# Shaping a minibinder against an archaeal zinc-ribbon protein

Our target was a zinc-ribbon domain-containing protein from a Thermoproteota archaeon, possibly just one domain of it. The site lay along the helices in the latter half of its chain, and the binder was a 65-residue miniprotein with two helices.

Target sequence: MKLTTKKGGMVMIILCIKHDGECPQCGTTLHPSQLNCPSCGADIRWYQGNPFLCAECAKEEAKKVVPKDHLLHQLNSSLNLIFKALTFCDQNRFGECTEEISRAINELRNVLETIENNEIVEK

Starting binder: PRSRSEKRRLRRELRRLLREIDRKMREILRDIQSKSAPPSTAAAYDAIPDIAALLEDVIDVLEEL

A model of the two together, with the target as the first chain:
């Protein structure tokens, strides 16, 4: 989203906070509602107007944070399915072995998608 | 705490391992679902222990991340 502000005697630069939303004086990242840099006090109104996120950055903000333990649980579940598949294979139960492998594939694809689309945190 | 560079390396390794496991499992499923694959294709399943070992490596990488 671009900001459109009043006419005036100054050049208006419309910035996405994620791309150019840093304080020009100290480099601190700026919140869209800020009129002054929270770190150094610089007046930022004449630098960028009312900043918002562009469509690309808004998509990035919609990404969720996933706990590392959640992914570990999913991976251990997949490992258990693989061990079940081994057991079924040793018993010549090849249809059941195939089913467990298919379930493990689905779980691992979900893990890949989660890693691609989310930030992983320690908890 | 890990540096940004180390986290990037671990994420790349994690993706590589998961894609390798996916490829190996899809090959097993493809072989089993082939019209020429008999139920006695135990050899097609010989890769399952290798897949389990790779998955243990994935867990180790994620624990470091």
């Amino acid at each position: 989203m671009k900001l459109t502000t009043k006419k005036g005697g100054m050049v208006m630069i419309i910035l996405c906070i994620k791309h150019d939303g840093e304080c020009p004086q100290c480099g601190t990242t700026l919140h869209p509602s800020q009129l002054n840099c929270p770190s150094c006090g610089a007046d930022i109104r004449w630098y960028q107007g009312n900043p918002f996120l562009c469509a690309e950055c808004a998509k990035e903000e919609a990404k969720k944070v996933v706990p590392k333990d959640h992914l570990l649980h999913q991976l251990n579940s997949s490992l258990n399915l693989i061990f079940k598949a081994l057991t079924f294979c040793d018993q010549n139960r090849f249809g059941e072995c195939t089913e467990e492998i298919s379930r493990a594939i689905n779980e691992l694809r979900n893990v890949l998608e989660t890693i691609e689309n989310n930030e992983i945190v320690e908890k | 705490p890990r540096s940004r560079s180390e986290k990037r390396r671990l994420r790349r390794e994690l993706r590589r391992l998961l894609r390798e496991i996916d490829r190996k499992m899809r090959e097993i499923l493809r072989d089993i679902q082939s019209k020429s694959a008999p139920p006695s294709t135990a050899a097609a399943y010989d890769a399952i222990p290798d897949i389990a070992a790779l998955l243990e490596d994935v867990i180790d990488v994620l624990e470091e991340l």

Every structure and binding outcome here was computed from models of the two proteins together, and none was measured. A script chose the mutations, all in the binder. Each mutant was built from and compared with the best so far, the working design, and replaced it only if favored.

## 1. R19Q

We began with R19Q, removing a positive charge from the binder's first helix. The starting design had no reliable placement on the target, so Arg19 had no known partners.

The calculation was essentially indifferent, and the starting design stayed. The mutant could not be placed with confidence either.

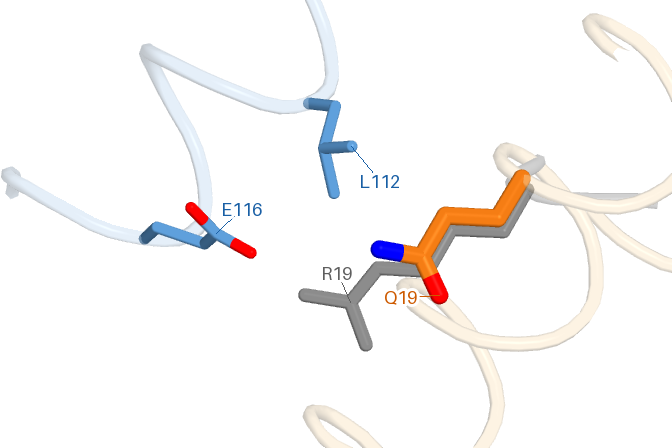
R19Q near target Leu112 and Glu116, with the old side chain gray, the new one orange and target residues blue. Throughout, dashed lines are the polar contacts of just the one model drawn; the text goes by what most predictions agree on, which may be fewer bonds.

## 2. L29I, I48P and L62V

Next came L29I in the first helix, with I48P and L62V in the second. None of the old residues had dependable contacts.

This mutant was disfavored, and its placement remained uncertain. Proline tends to disrupt helices, which may have contributed, but the three effects could not be separated.

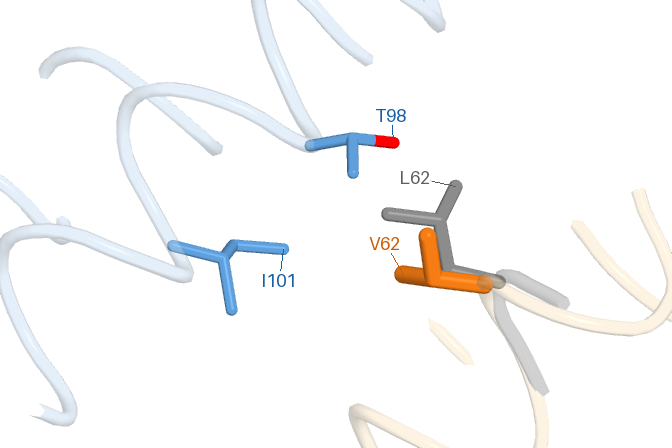
L62V, with the old binder overlaid on the mutant's pose and target Thr98 and Ile101 drawn.

## 3. R19K, L29A and E63D

Still without established contacts, we turned to R19K and L29A in the first helix and E63D in the second.

The calculation disfavored the combination. All three side chains had become smaller, but with no trustworthy pose, contacts offered no explanation.

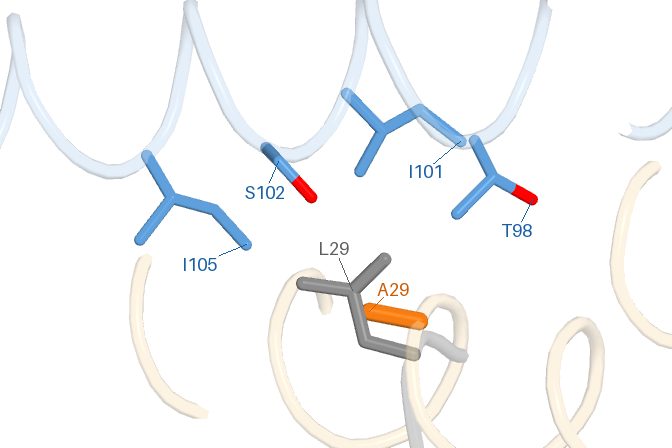
L29A with target Thr98, Ile101, Ser102 and Ile105.

## 4. I51E

I51E put a charge into the second helix, replacing a hydrophobic residue whose partners were likewise unknown.

It was favored by the calculation and became the working design. The binder now had a credible pose, in which Glu51 only grazed target Ile82. So faint a contact did not explain the gain.

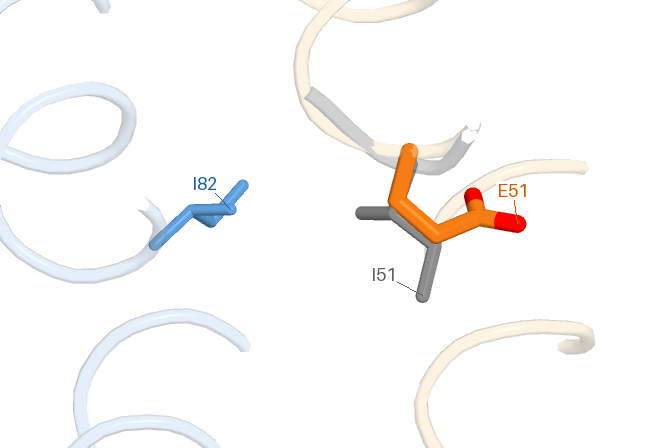
I51E beside target Ile82.

## 5. E63A

Near the end of the second helix, binder Glu63 rested against target Leu72 and made a hydrogen bond from its backbone to target Lys68. E63A cut its side chain to a methyl group.

The mutant was strongly disfavored, and the pose became uncertain again. Glutamate's longer side chain may have helped seat this end of the helix.

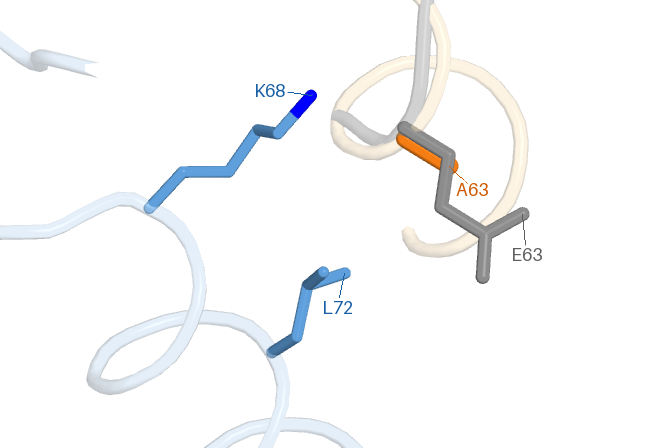
E63A with target Lys68 and Leu72.

## 6. S40R

S40R placed a long, positive side chain in the loop between the binder's helices, where Ser40 had no consistent contact with the target.

The calculation disfavored it, and no reliable pose remained. There was no serine contact to lose, but serine often caps the start of a helix, so the cost may have arisen within the binder.

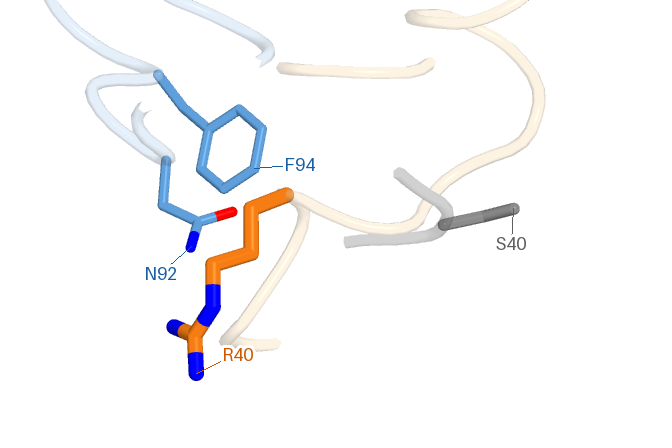
S40R overlaid on the earlier design's pose, with target Asn92 and Phe94.

## 7. T41R and E56I

Both T41R and E56I fell in the second helix. Binder Thr41 only brushed target Cys89, Asn92 and Phe94, while binder Glu56 lay against target Leu79.

The pair was strongly favored and joined I51E in the working design. Arg41 settled against target Phe94, and Ile56 kept the Leu79 contact. Elsewhere, binder Met25 reached target Ala104 and binder Ile48 reached target Cys89, though binder Leu55 left target Leu108.

Arginine's length plausibly suited the aromatic ring, and isoleucine offered leucine a nonpolar neighbor. Neither mutation could be credited alone.

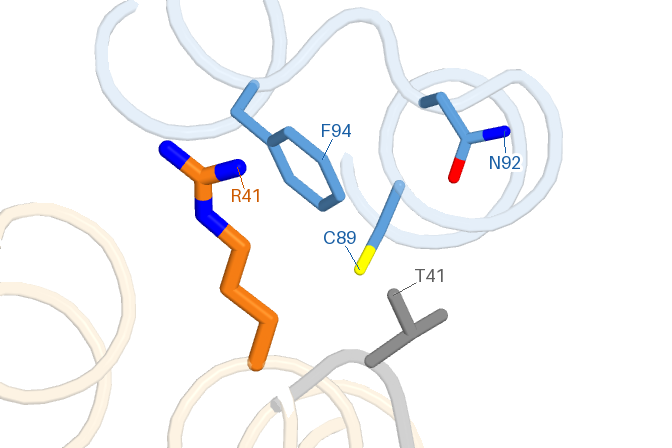
T41R with target Cys89, Asn92 and Phe94.

## 8. I48T

Binder Ile48, in the second helix, nestled against target Leu86 and Cys89. I48T kept its branched shape but made it smaller and more polar.

The calculation strongly disfavored this mutant, which lost its dependable pose. The patch probably needed hydrocarbon bulk and offered little to a hydroxyl group.

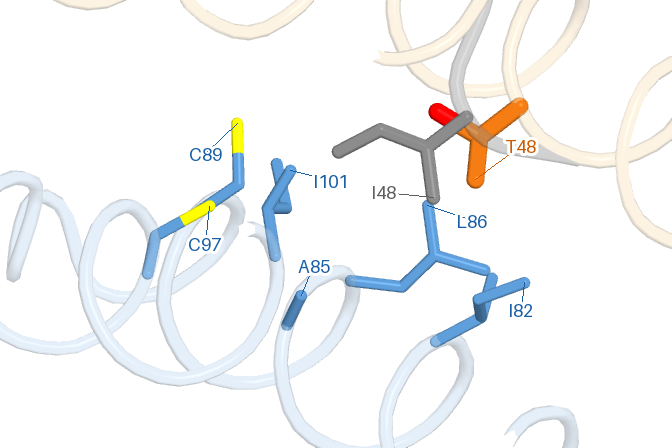
I48T among target Ile82, Ala85, Leu86, Cys89, Cys97 and Ile101.

## 9. E51I

E51I restored the original isoleucine where binder Glu51 skimmed target Ile82.

The mutant was neither favored nor disfavored, so Glu51 stayed. Ile51 made fuller contact with target Ile82, while binder Met25 lost its own. Binder Ile28 and Leu55 gained target Ile101 and Leu108, respectively. Glutamate's earlier advantage apparently depended on context, perhaps mattering less once Arg41 and Ile56 were present.

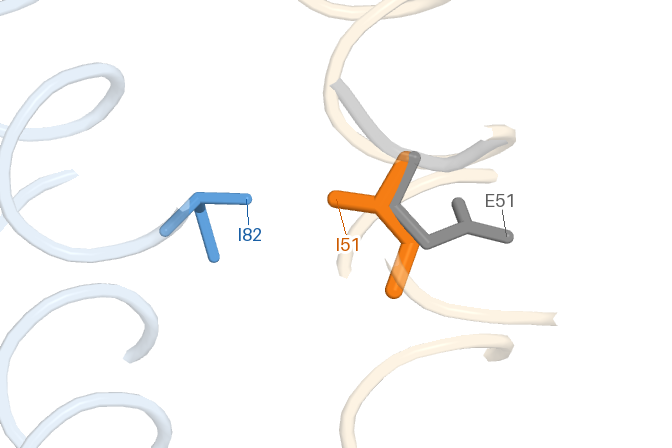
E51I beside target Ile82.

## 10. Y45W and I48T

This mutant combined Y45W with I48T. Binder Tyr45, also in the second helix, covered target Leu86, Cys89 and Asp90 and hydrogen-bonded to Asp90. Binder Ile48 adjoined target Leu86 and Cys89.

It was strongly disfavored by the calculation. Trp45 met target Ala85, Leu86 and Ile101 without the hydrogen bond, and Thr48 had no lasting partner. Binder Leu55 took up target Leu75 as binder Leu62 left it, and binder Ile32 lost target Thr98. Since I48T alone had been very costly, tryptophan's share was unclear.

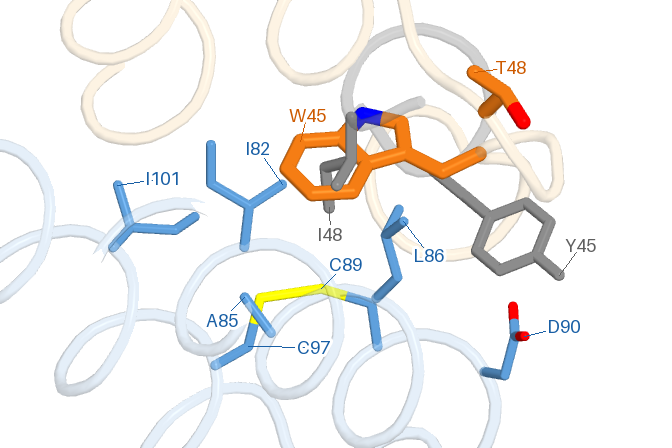
Y45W and I48T, with target residues including Ala85, Leu86, Cys89, Asp90 and Ile101.

## 11. R11K, Y45W and E63A

R11K, Y45W and E63A touched both ends of the interface. In the first helix, binder Arg11 hydrogen-bonded to the backbone of target Ile115 and Asn118. Binder Tyr45 sat over target Leu86, Cys89 and Asp90, and binder Glu63 met target Lys68 and Leu72.

The calculation came out strongly against the trio, and no credible pose emerged. Lysine may have been unable to reproduce arginine's forked hydrogen bonding, but E63A's earlier result suggested that it could have sufficed.

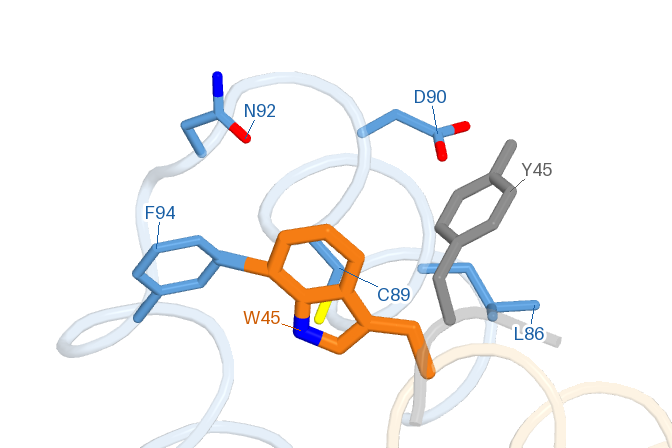
Y45W with target Leu86, Cys89, Asp90, Asn92 and Phe94.

## 12. E63A

E63A was then tried alone in the current working design, where binder Glu63 still leaned on target Leu72 and bonded through its backbone to target Lys68.

It was strongly disfavored here too. Ala63 preserved the backbone bond but lost Leu72, and farther away binder Ile48 parted from target Cys89. This pointed to the side chain, whose methylene groups could cover leucine and whose charge might have complemented the nearby lysine.

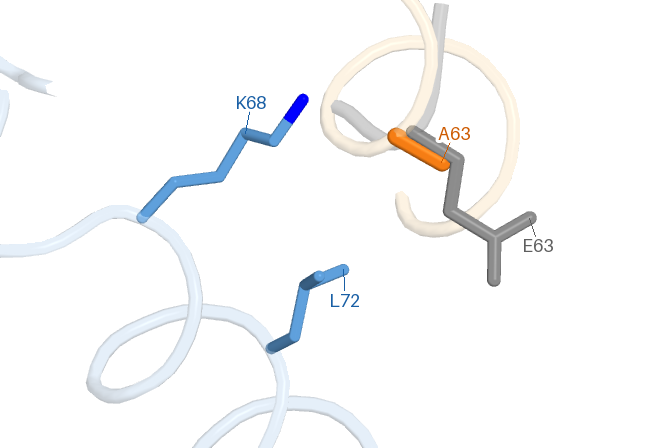
E63A, with the old binder overlaid on the mutant's pose and target Lys68 and Leu72 drawn.

## 13. L62M

Late in the second helix, binder Leu62 was tucked among target Lys68, Leu71, Leu72, Leu75 and Ile120. L62M substituted a more flexible hydrophobic chain.

The calculation showed no real preference, and Leu62 was retained. Met62 kept the same neighbors except for trading target Ile120 for Ile115. The pocket seemed to accept either shape, given similar nonpolar volume.

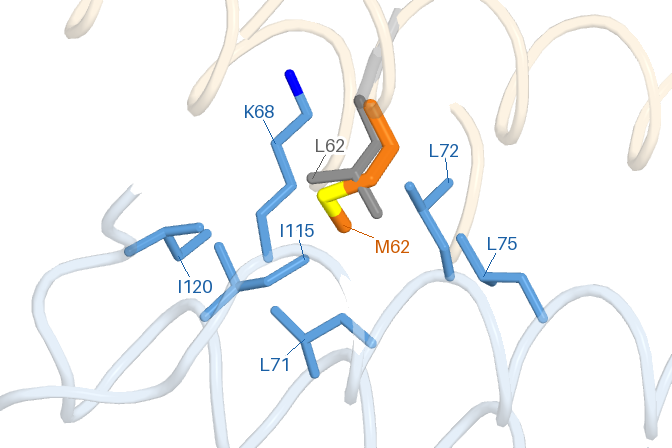
L62M among target Lys68, Leu71, Leu72, Leu75, Ile115 and Ile120.

## 14. Y45W and L62A

Y45W enlarged the binder ring lying over target Leu86, Cys89 and Asp90, while L62A shrank the residue in the pocket around target Leu71 and Leu75.

Together they were disfavored. Trp45 touched only target Asp90, with no hydrogen bond, and Ala62 scarcely reached the pocket walls. Binder Arg19 and Ile59 picked up target Leu112 and Asn76, respectively, while binder Met25 lost target Ala104. Thinner packing at either mutated position could have explained the decline.

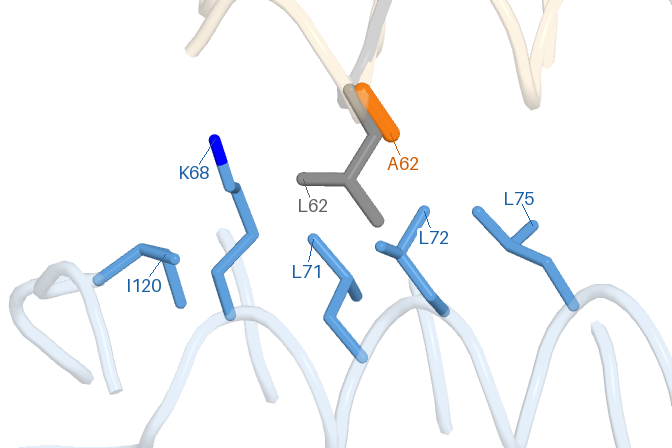
L62A with target Lys68, Leu71, Leu72, Leu75 and Ile120.

## 15. L18Y and L55N

L18Y and L55N replaced a leucine in each helix. Binder Leu18 pressed against target Leu108 and Leu112, and binder Leu55 against target Ser78 and Leu79.

The calculation strongly disfavored the mutant and could not place it reliably. Tyrosine may have crowded the interface, or asparagine may have been too polar for its surroundings.

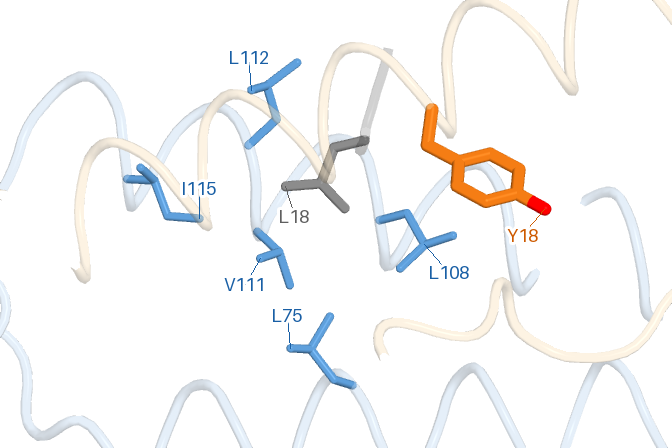
L18Y overlaid on the earlier design's pose, with target Leu75, Leu108, Val111, Leu112 and Ile115.

## 16. D22E, P49A and L55V

D22E lengthened a first-helix residue that formed a salt bridge with target Arg109. In the second helix, P49A replaced a proline touching target Leu86, and L55V trimmed the leucine beside target Ser78 and Leu79.

This set was favored by the calculation, and all three were carried forward. Glu22 kept the salt bridge, Ala49 kept Leu86, and Val55 lay between target Leu79 and Leu108. Binder Arg26 gained target Ile105, and binder Arg41 gained target Cys89 and Asp90. In exchange, binder Tyr45 lost its hydrogen bond to target Asp90, binder Ala52 left target Phe83, and binder Leu62 left target Leu75.

Removing proline may have steadied the helix, and the other mutations may have adjusted the fit, but none was tested separately.

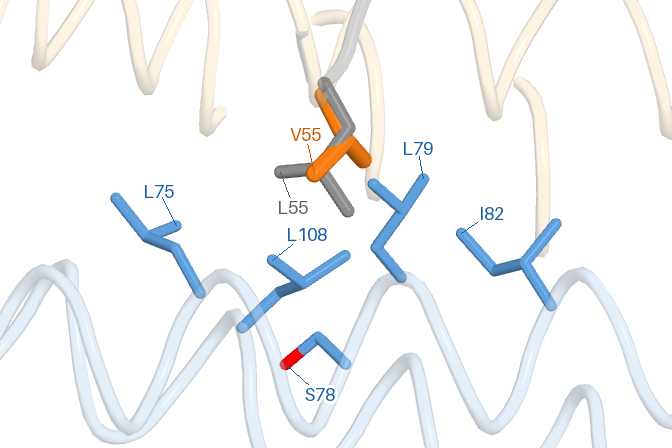
L55V with target Leu75, Ser78, Leu79, Ile82 and Leu108.

## The resulting design

Mutant 16 was the best overall, carrying D22E, T41R, P49A, I51E, L55V and E56I. The calculation strongly favored it over the start and modeled its interface with confidence.

Final binder: PRSRSEKRRLRRELRRLLREIERKMREILRDIQSKSAPPSRAAAYDAIADEAALVIDVIDVLEEL

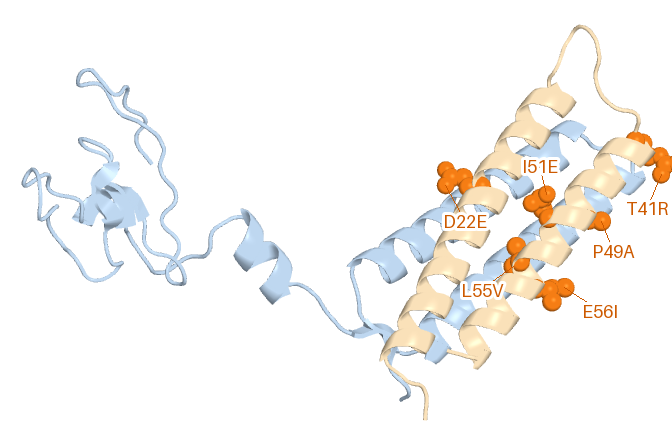
The final complex, with the target pale blue, the binder pale orange and side chains differing from the start as orange spheres.

## What this target wanted

The predictions favored two helices laying nonpolar side chains along the target's hydrophobic face. From the binder's first helix, Leu14 and Leu18 covered target Ile115 and Leu112, while Met25, Leu29 and Ile32 spanned the stretch from target Phe94 to Ile105. From the second, Ile48 met target Leu86, Cys89 and Ile101, with Tyr45 alongside. Binder Val55 and Ile56 met target Leu79, and binder Val58 and Ile59 met target Leu75. Binder position 62 took leucine or methionine about equally well.

Long, charged side chains lined the edges in the favored model. Binder Arg19, Glu22 and Arg41 paired with target Glu116, Arg109 and Asp90, respectively, and binder Arg11 bonded to the target's backbone. Binder Glu63 covered target Leu72, whereas position 51 ultimately tolerated either glutamate or isoleucine.

The clearest things to avoid, by these predictions, were a smaller polar residue at binder position 48, alanine at 63 and, less severely, arginine at 40. Tryptophan at 45, tyrosine at 18, asparagine at 55 and alanine at 62 appeared only in disfavored combinations, so they warranted caution without being individually ruled out.